We begin with a helical minibinder of 63 residues, lying against a DUF2384 domain-containing protein from Ferrimonas sediminicola.

The target's sequence is: MLMDNNNYFYKALGLETGGHGVLTFDHIDKLIKITGLPREQAHSALAVSPWHGAEKLLTDEQRALLERFIQAYAATLVLHEGDYDGASHWFTSPVRGLGYNCPIDLLTSDESTQRIITVIRRIEHGVYQ

The starting binder's sequence is: SVENQIEIYELAVEYLKTDDPEVKREALDRIAKYMGEEEAELLVEIFSVELAEKRVRRAEKEL

In silico complex, binder last:
């Protein structure tokens, strides 16, 4: 498999490979537009206040949440081979293997985010063994 | 093996397309013989018919 889907998603957000650029509120808006995720749900997952004005810089907490969001969503999108509708549907659905939590609600820590990555890895390893 | 991948994806298509619970269970059990029960359940929960069919076509080209 020679796909570069993870890189493609980062590039679609205007980030360098690996997501090491400075993250701003413009990246959140772009993420919502590209993924089609419900804005209120994405904002809640990213700790974006309903009083958010025109500021462009994220808090440290918001930046960490966004980094985990991008990582987990990118992995989901790779499994779905670039199908944003399929990826976003799963990302917002209760998943049995995640204790019936929606992936979008598990971004609050590195550990809970890694559970999403692990589910995807288990599926891939099971198929490619 | 590529042959195993094709069978897994074909069984996923069958699982996702049928309304017959017995056919669903048989398909899932057969996927589980390749991947394990929990992983088979994860696969059929995340895949769509379109994705599974796309995976069959791609894997067949690799034979």
């Amino acid at each position: 498999m020679l796909m570069d889907n993870n890189n493609y998603f980062y590039k679609a957000l205007g980030l360098e490979t690996g997501g090491h650029g400075v993250l701003t509120f413009d990246h959140i808006d772009k993420l919502i537009k590209i993924t089609g995720l419900p804005r209120e749900q994405a904002h809640s997952a990213l700790a974006v206040s309903p009083w958010h004005g025109a500021e462009k810089l994220l808090t440290d907490e918001q930046r960490a949440l966004l980094e985990r969001f991008i990582q987990a969503y990118a992995a989901t999108l790779v499994l779905h081979e670039g199908d944003y509708d399929g990826a976003s549907h799963w990302f917002t659905s209760p998943v049995r293997g995640l204790g019936y939590n929606c992936p979008i609600d598990l971004l609050t820590s590195d550990e809970s985010t890694q559970r999403i990555i692990t589910v995807i890895r288990r599926i891939e390893h099971g198929v490619y063994q | 093996s590529v042959e195993n991948q094709i069978e897994i994806y074909e069984l996923a298509v069958e699982y996702l397309k049928t309304d017959d619970p017995e056919v669903k269970r048989e398909a899932l059990d057969r996927i589980a013989k390749y991947m394990g029960e929990e992983e088979a359940e994860l696969l059929v929960e995340i895949f769509s018919v379109e994705l599974a069919e796309k995976r069959v076509r791609r894997a067949e080209k690799e034979l």

Every structure and outcome here is a model's prediction, untested by experiment.

The binder's third helix holds the middle of the interface, setting L42, L43 and I46 against a largely hydrophobic patch around target I123, while its E38 and E39 pair with target R122. The first two helices lean on target G126, V127 and Y128. From the fourth, K54, R55 and R58 form salt bridges with target E81.

Our first variant is I46F. The binder's isoleucine rests against target L79, H80, W90 and I123, with a backbone hydrogen bond to H80. Predicted affinity rises relative to the starting design, and this becomes the running best. The phenylalanine keeps those contacts and also reaches target T76, so the larger ring probably fills the hydrophobic site more fully.

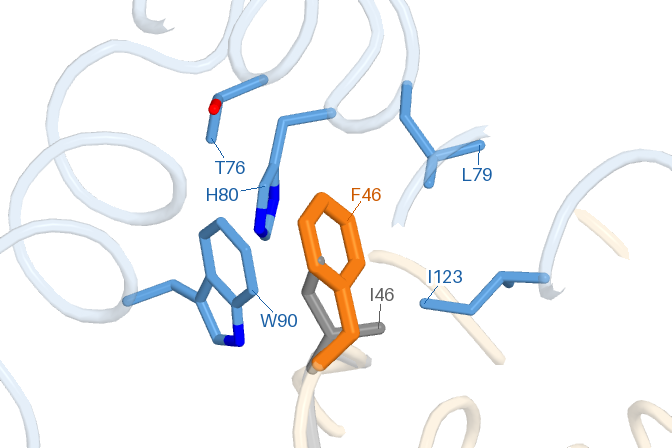
I46F beside target T76, L79, H80, W90 and I123, with the old side chain gray, the new one orange and target residues blue. In every panel, a dashed line is a polar contact in that particular model; some don't hold up in repeat predictions, and the text doesn't count them.

Next is I8E, in the first helix, where the isoleucine only grazes target V127. The substitution is predicted to weaken binding, so I8 stays. The glutamate just brushes target G126 and V127, while binder Q5 loses target Y128 and binder L43 loses target I123. A charge may be unwelcome beside this nonpolar surface.

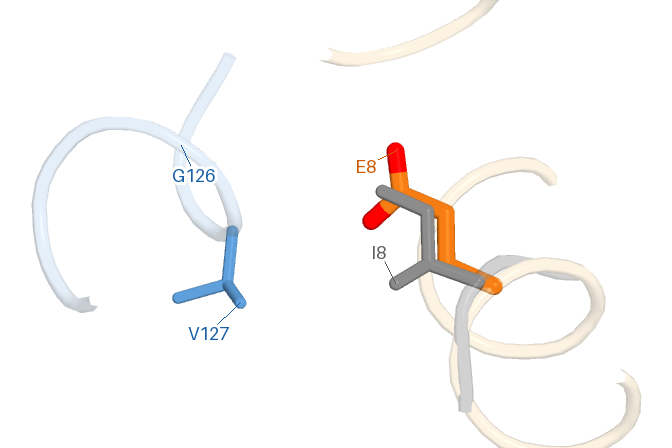
I8E beside target G126 and V127.

E38T/R55Y changes two charged residues. Binder E38 pairs with target R122, while R55 pairs with target E81 and hydrogen-bonds to the backbone of target L79. With these substitutions, the modelled binder grips the target far worse, and neither is kept. The tyrosine hydrogen-bonds to both of the arginine's partners, but the threonine hardly reaches R122. Both salt bridges are gone, along with that of binder K54. Lost charge pairing is a likely cause, though we cannot divide the blame.

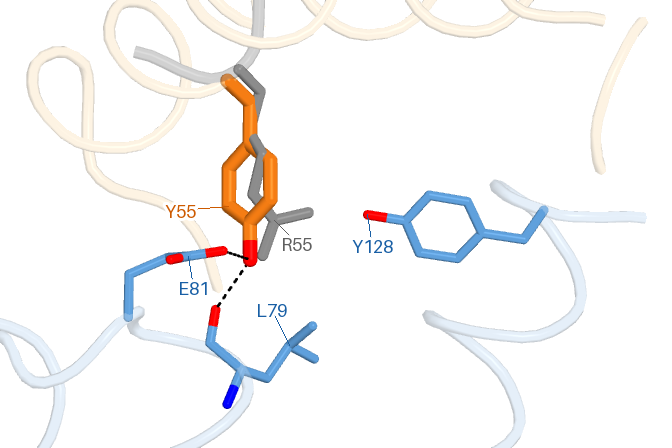
R55Y with target L79, E81 and Y128.

Now consider M35H/L51V/R55K. Binder M35, in the second helix, lies against target G126 and V127; L51 meets target H80 and E81; and R55 holds target L79 and E81. This variant is expected to bind about as strongly as the running best, which stays in place. The histidine trades V127 for a hydrogen bond to the G126 backbone, and the valine touches target H80 and D83. The lysine reproduces the arginine's contacts, suggesting that either positive side chain can serve.

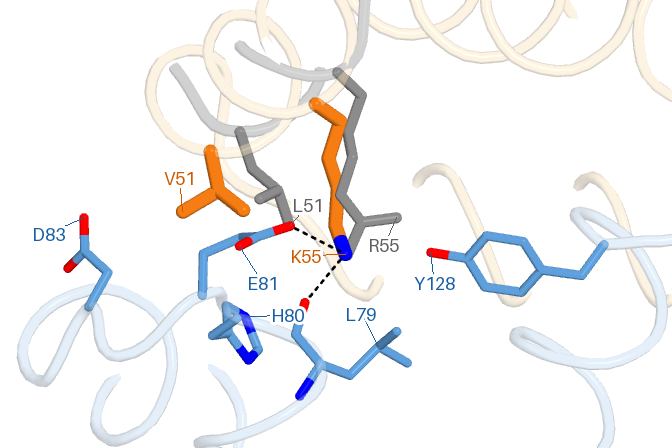
R55K and L51V with target L79, H80, E81, D83 and Y128.

In Q5R/A32G, the original glutamine touches target Y128, and the alanine, in the second helix, has no lasting target contact. The pair is a predicted gain for binding and is carried forward. The arginine lies along both V127 and Y128 of the target, while the glycine finds no partner. That added contact could help, but this comparison cannot separate the substitutions.

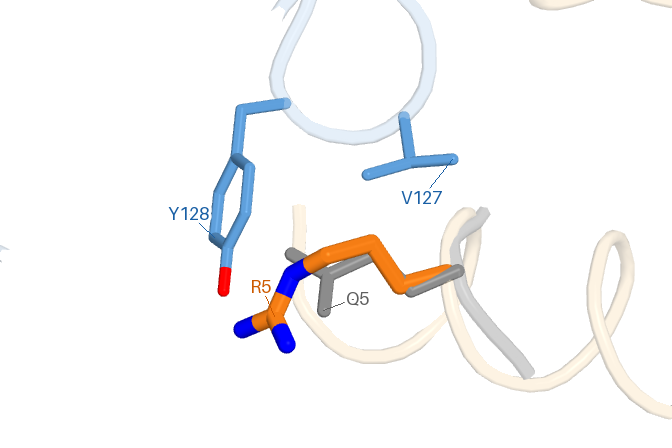
Q5R beside target V127 and Y128.

Y9I/F46L/R55M spans the interface: binder Y9 rests on target V127, F46 occupies the site around target W90, and R55 holds target L79 and E81. This combination greatly impairs predicted binding and is dropped. The variant cannot be placed reliably, so we have no new contacts to read. Removing two aromatic rings and a salt bridge may take away too much support.

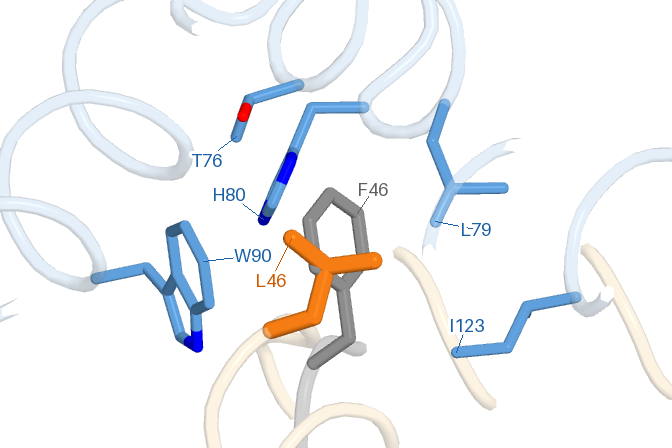
F46L with target T76, L79, H80, W90 and I123.

E39D/E45F alters the third helix. Binder E39 forms a salt bridge with target R122, and E45 lies against target V95 and R96, hydrogen-bonding to the latter's backbone. Computed affinity falls steeply, and the running best stands. No dependable pose emerges. Aspartate has a shorter reach and a phenyl ring cannot make glutamate's hydrogen bond, so either change could contribute.

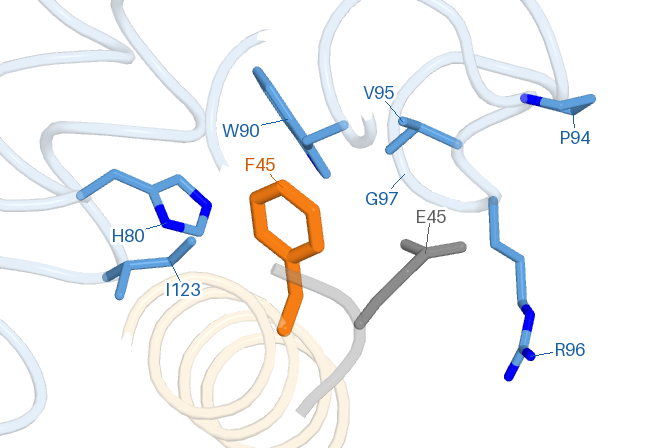
E45F, with the variant laid onto the earlier design's pose, among target H80, W90, P94, V95, R96, G97 and I123.

R5V replaces the binder arginine lying along target V127 and Y128. It is predicted to weaken binding, so we keep R5. Valine still touches both residues, although binder F46 loses its backbone hydrogen bond to target H80. The local contacts do not explain the result; one possibility is that a β-branched residue suits this helix poorly.

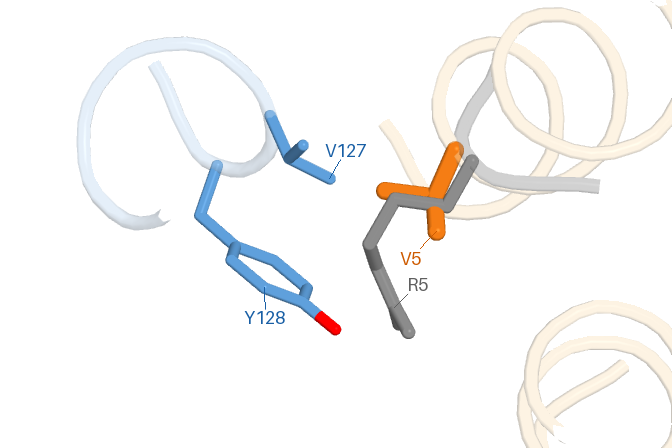
R5V beside target V127 and Y128.

Take M35Q/F46M/R55F. Binder M35 covers target G126 and V127, F46 sits in the central hydrophobic site, and R55 pairs with target E81. The modelled grip on the target is far worse, and all three substitutions are discarded. The binder's placement is uncertain, but losing the central ring together with a salt bridge is a plausible cause.

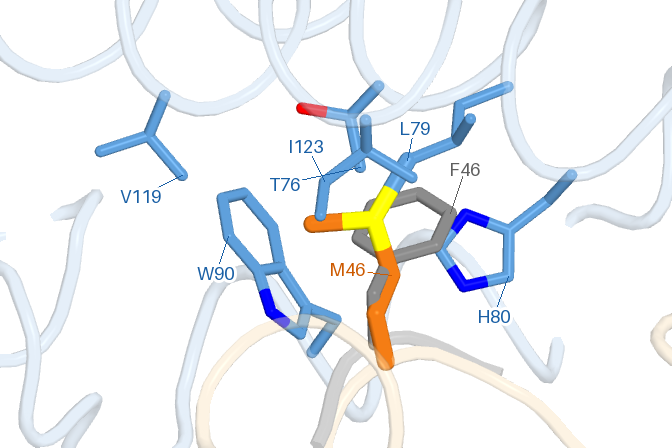
F46M with target T76, L79, H80, W90, V119 and I123.

R57E reverses a charge in the binder's fourth helix, at a position without a consistent target partner. The variant is predicted to bind about as strongly as the running best and is not adopted. The glutamate has no steady partner either, and binder K54 stops nestling against target E81 at no evident cost. Position 57 probably lies too far from the target to matter much.

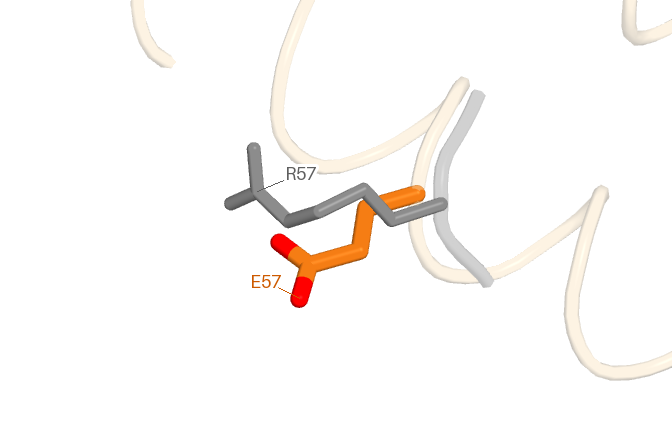
R57E, with no target residue close enough to be drawn.

L42G removes a third-helix side chain that touches target V119, R122 and I123. It is a loss for computed binding, and the leucine stays. Glycine makes only glancing contact with I123. We might blame the missing hydrophobic surface, or glycine's tendency to loosen a helix.

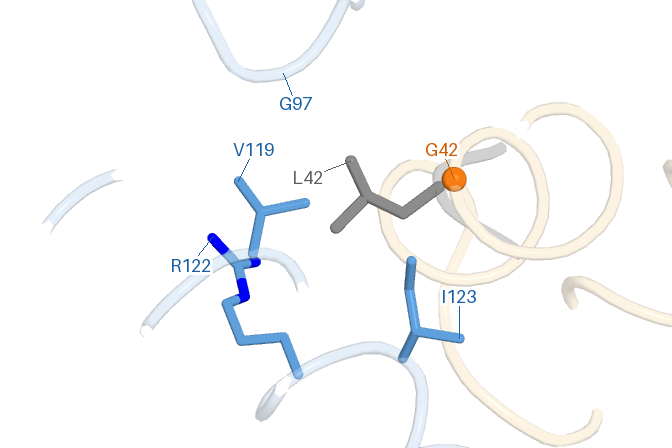
L42G with target G97, V119, R122 and I123.

L42S replaces that same leucine, against target V119, R122 and I123, with a small polar residue. Predicted binding hardly moves, and the running best is unchanged. Serine retains only the I123 contact. Leucine's bulk therefore seems dispensable, and glycine's problem may have been helix flexibility or its fainter contact with I123.

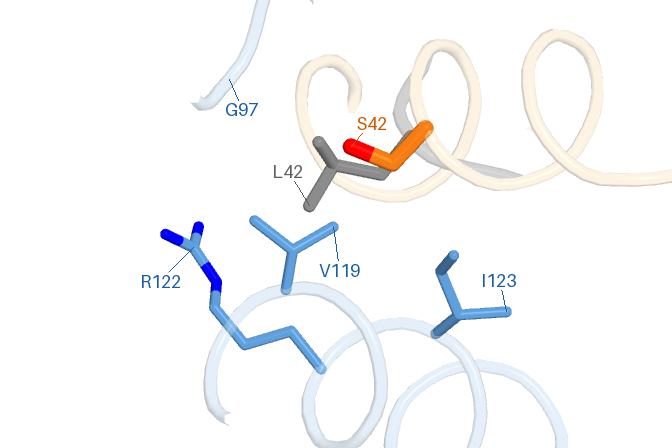
L42S with target G97, V119, R122 and I123.

E38L/E39L/F46W changes both binder glutamates that pair with target R122, along with the ring beside target W90. Predicted affinity falls far below that of the running best, which we retain. There is no trustworthy pose to inspect. Leucines cannot form salt bridges, and tryptophan may be too large for the site, but those effects cannot be separated.

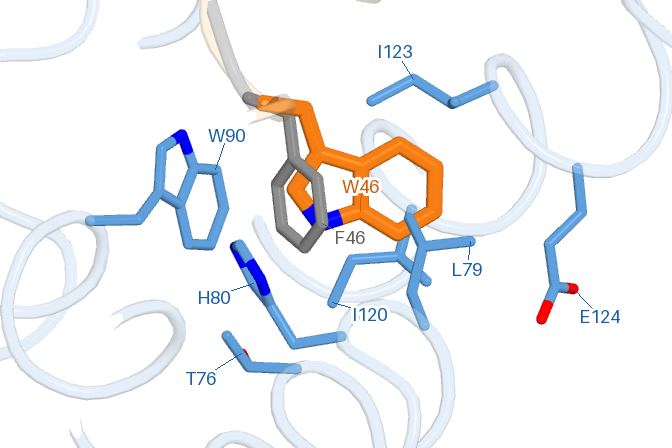
F46W, with the variant laid onto the earlier design's pose, among target T76, L79, H80, W90, I120, I123 and E124.

E41R/E60R/E62R reverses one charge in the binder's third helix and two in its fourth. None of these glutamates has a stable target contact in the running best. The set is predicted to strengthen binding and is carried forward. The arginines make no lasting contacts either, but the pose shifts. The backbone of binder Y34 now hydrogen-bonds to target Q129, and binder E38 lies closer against target R122. Binder E45 exchanges its hydrogen bond to target R96 for a backbone-to-backbone bond with target G97, while F46 leaves target T76 and L79. Making this acidic binder less negative may favor the new seating, though no direct contact explains it.

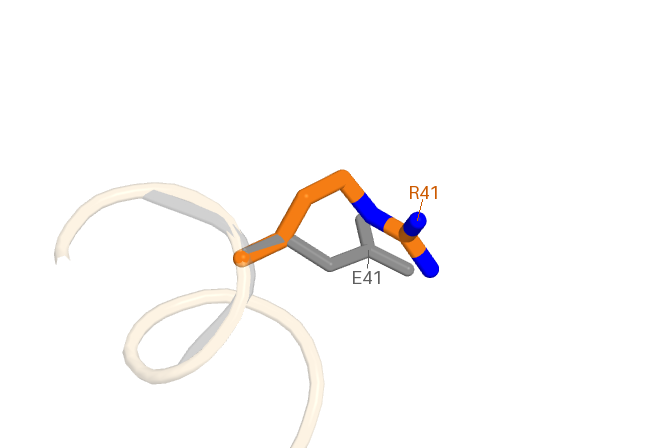
E41R, with the old binder laid onto the new pose and no target residue close enough to be drawn.

From this pose we come to V44A/F47L/R62S. The backbone of binder V44 hydrogen-bonds to target R96; F47, in the loop after the third helix, meets target L79 and I123; and R62 has no regular partner. With these changes the binder is expected to grip worse, so they are set aside. The alanine scarcely reaches R96, the leucine keeps I123 but loses L79, and the serine remains unengaged. Binder R55 gains contact with L79, apparently too little to compensate.

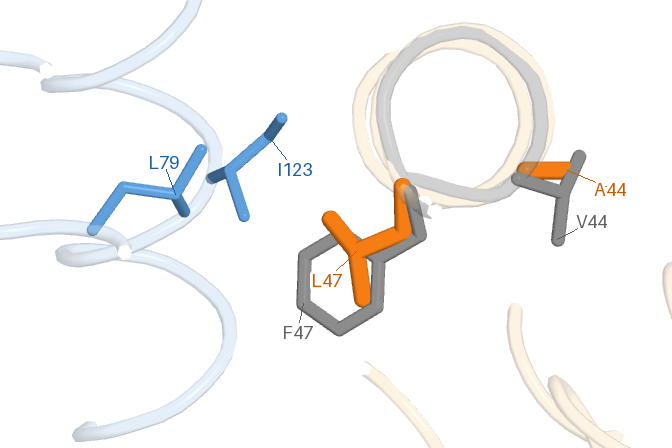
F47L and V44A with target L79 and I123.

In M35H/L42F/K54Y, the binder's methionine covers target G126 and V127, its leucine meets target V119, R122 and I123, and its lysine now pairs with target D83. The variant is predicted to bind far less strongly than the running best and is dropped. Its pose is unresolved. M35H was tolerated in an earlier combination, so suspicion leans toward crowding at position 42 or the lost salt bridge.

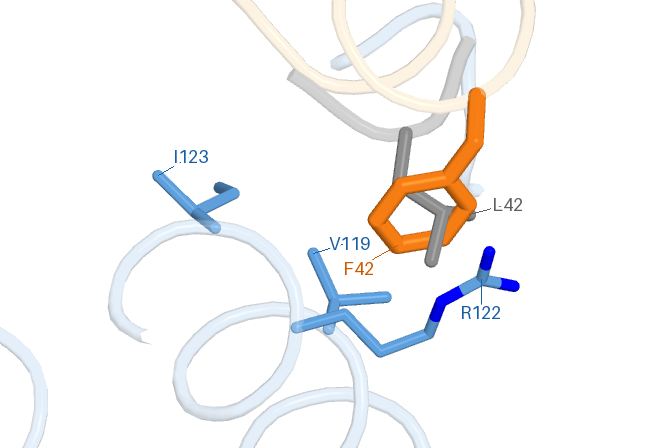
L42F with target V119, R122 and I123.

R5Q/M35I/L43I involves three helices. Binder R5 lies along target V127 and Y128, M35 against target G126 and V127, and L43 against target I123. The combination is a predicted loss for binding and is not kept. Positions 5 and 43 retain their partners, but I35 loses V127. Binder Y34 also loses its hydrogen bond, and E38 and E39 sit less snugly against target R122. The β-branched isoleucines may disturb the fit.

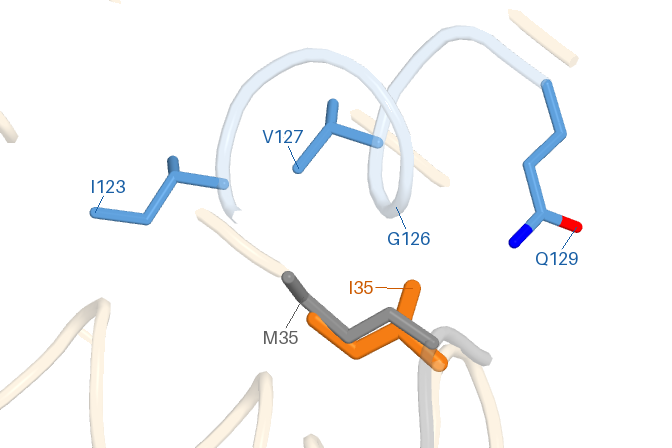
M35I with target I123, G126, V127 and Q129.

R5Q alone changes only the arginine beside target V127 and Y128. It leaves predicted binding about where it was, and R5 stays. The glutamine keeps just Y128, so the V127 contact seems to add little. This points to M35I, L43I or both in the preceding loss. It also cautions against crediting arginine for the Q5R/A32G gain, although the pose has shifted since then.

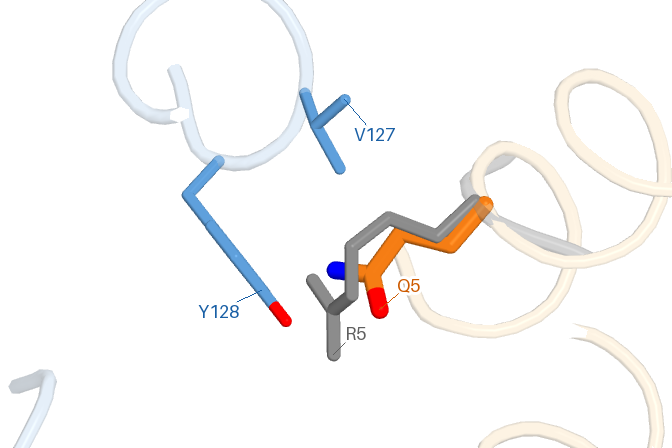
R5Q beside target V127 and Y128.

The best design overall carries Q5R/A32G/E41R/I46F/E60R/E62R. It is predicted to bind far better than the start, with a confidently modelled interface.

Its sequence is: SVENRIEIYELAVEYLKTDDPEVKREALDRIGKYMGEEEARLLVEFFSVELAEKRVRRARKRL

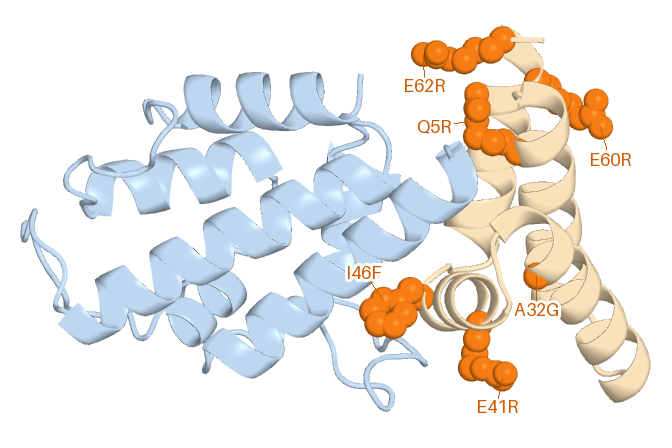
The whole final complex, with the target pale blue, the binder pale orange and side chains that differ from the start as orange spheres.

So what does this target want? The predictions favor a hydrophobic center built on phenylalanine at binder position 46, which ends up among target W90, V95, G97, L98, V119 and I123. Binder F47 and L43 adjoin it, while M35 and Y9 cover target V127. Around that center they favor complementary charges: binder glutamates at 38 and 39 for target R122, lysine at 54 for target D83, and positive side chains at 55 and 58 for target E81, with R55 also reaching target E124. Much of this rests on modelled contacts and grouped substitutions, as does the benefit of arginines at 41, 60 and 62.

Binder position 42 accepts leucine or serine, and position 5 arginine or glutamine. The predictions argue against glycine at 42, valine at 5 and glutamate at 8, and most strongly against combinations that disturb the flanking salt bridges or also replace the central phenylalanine.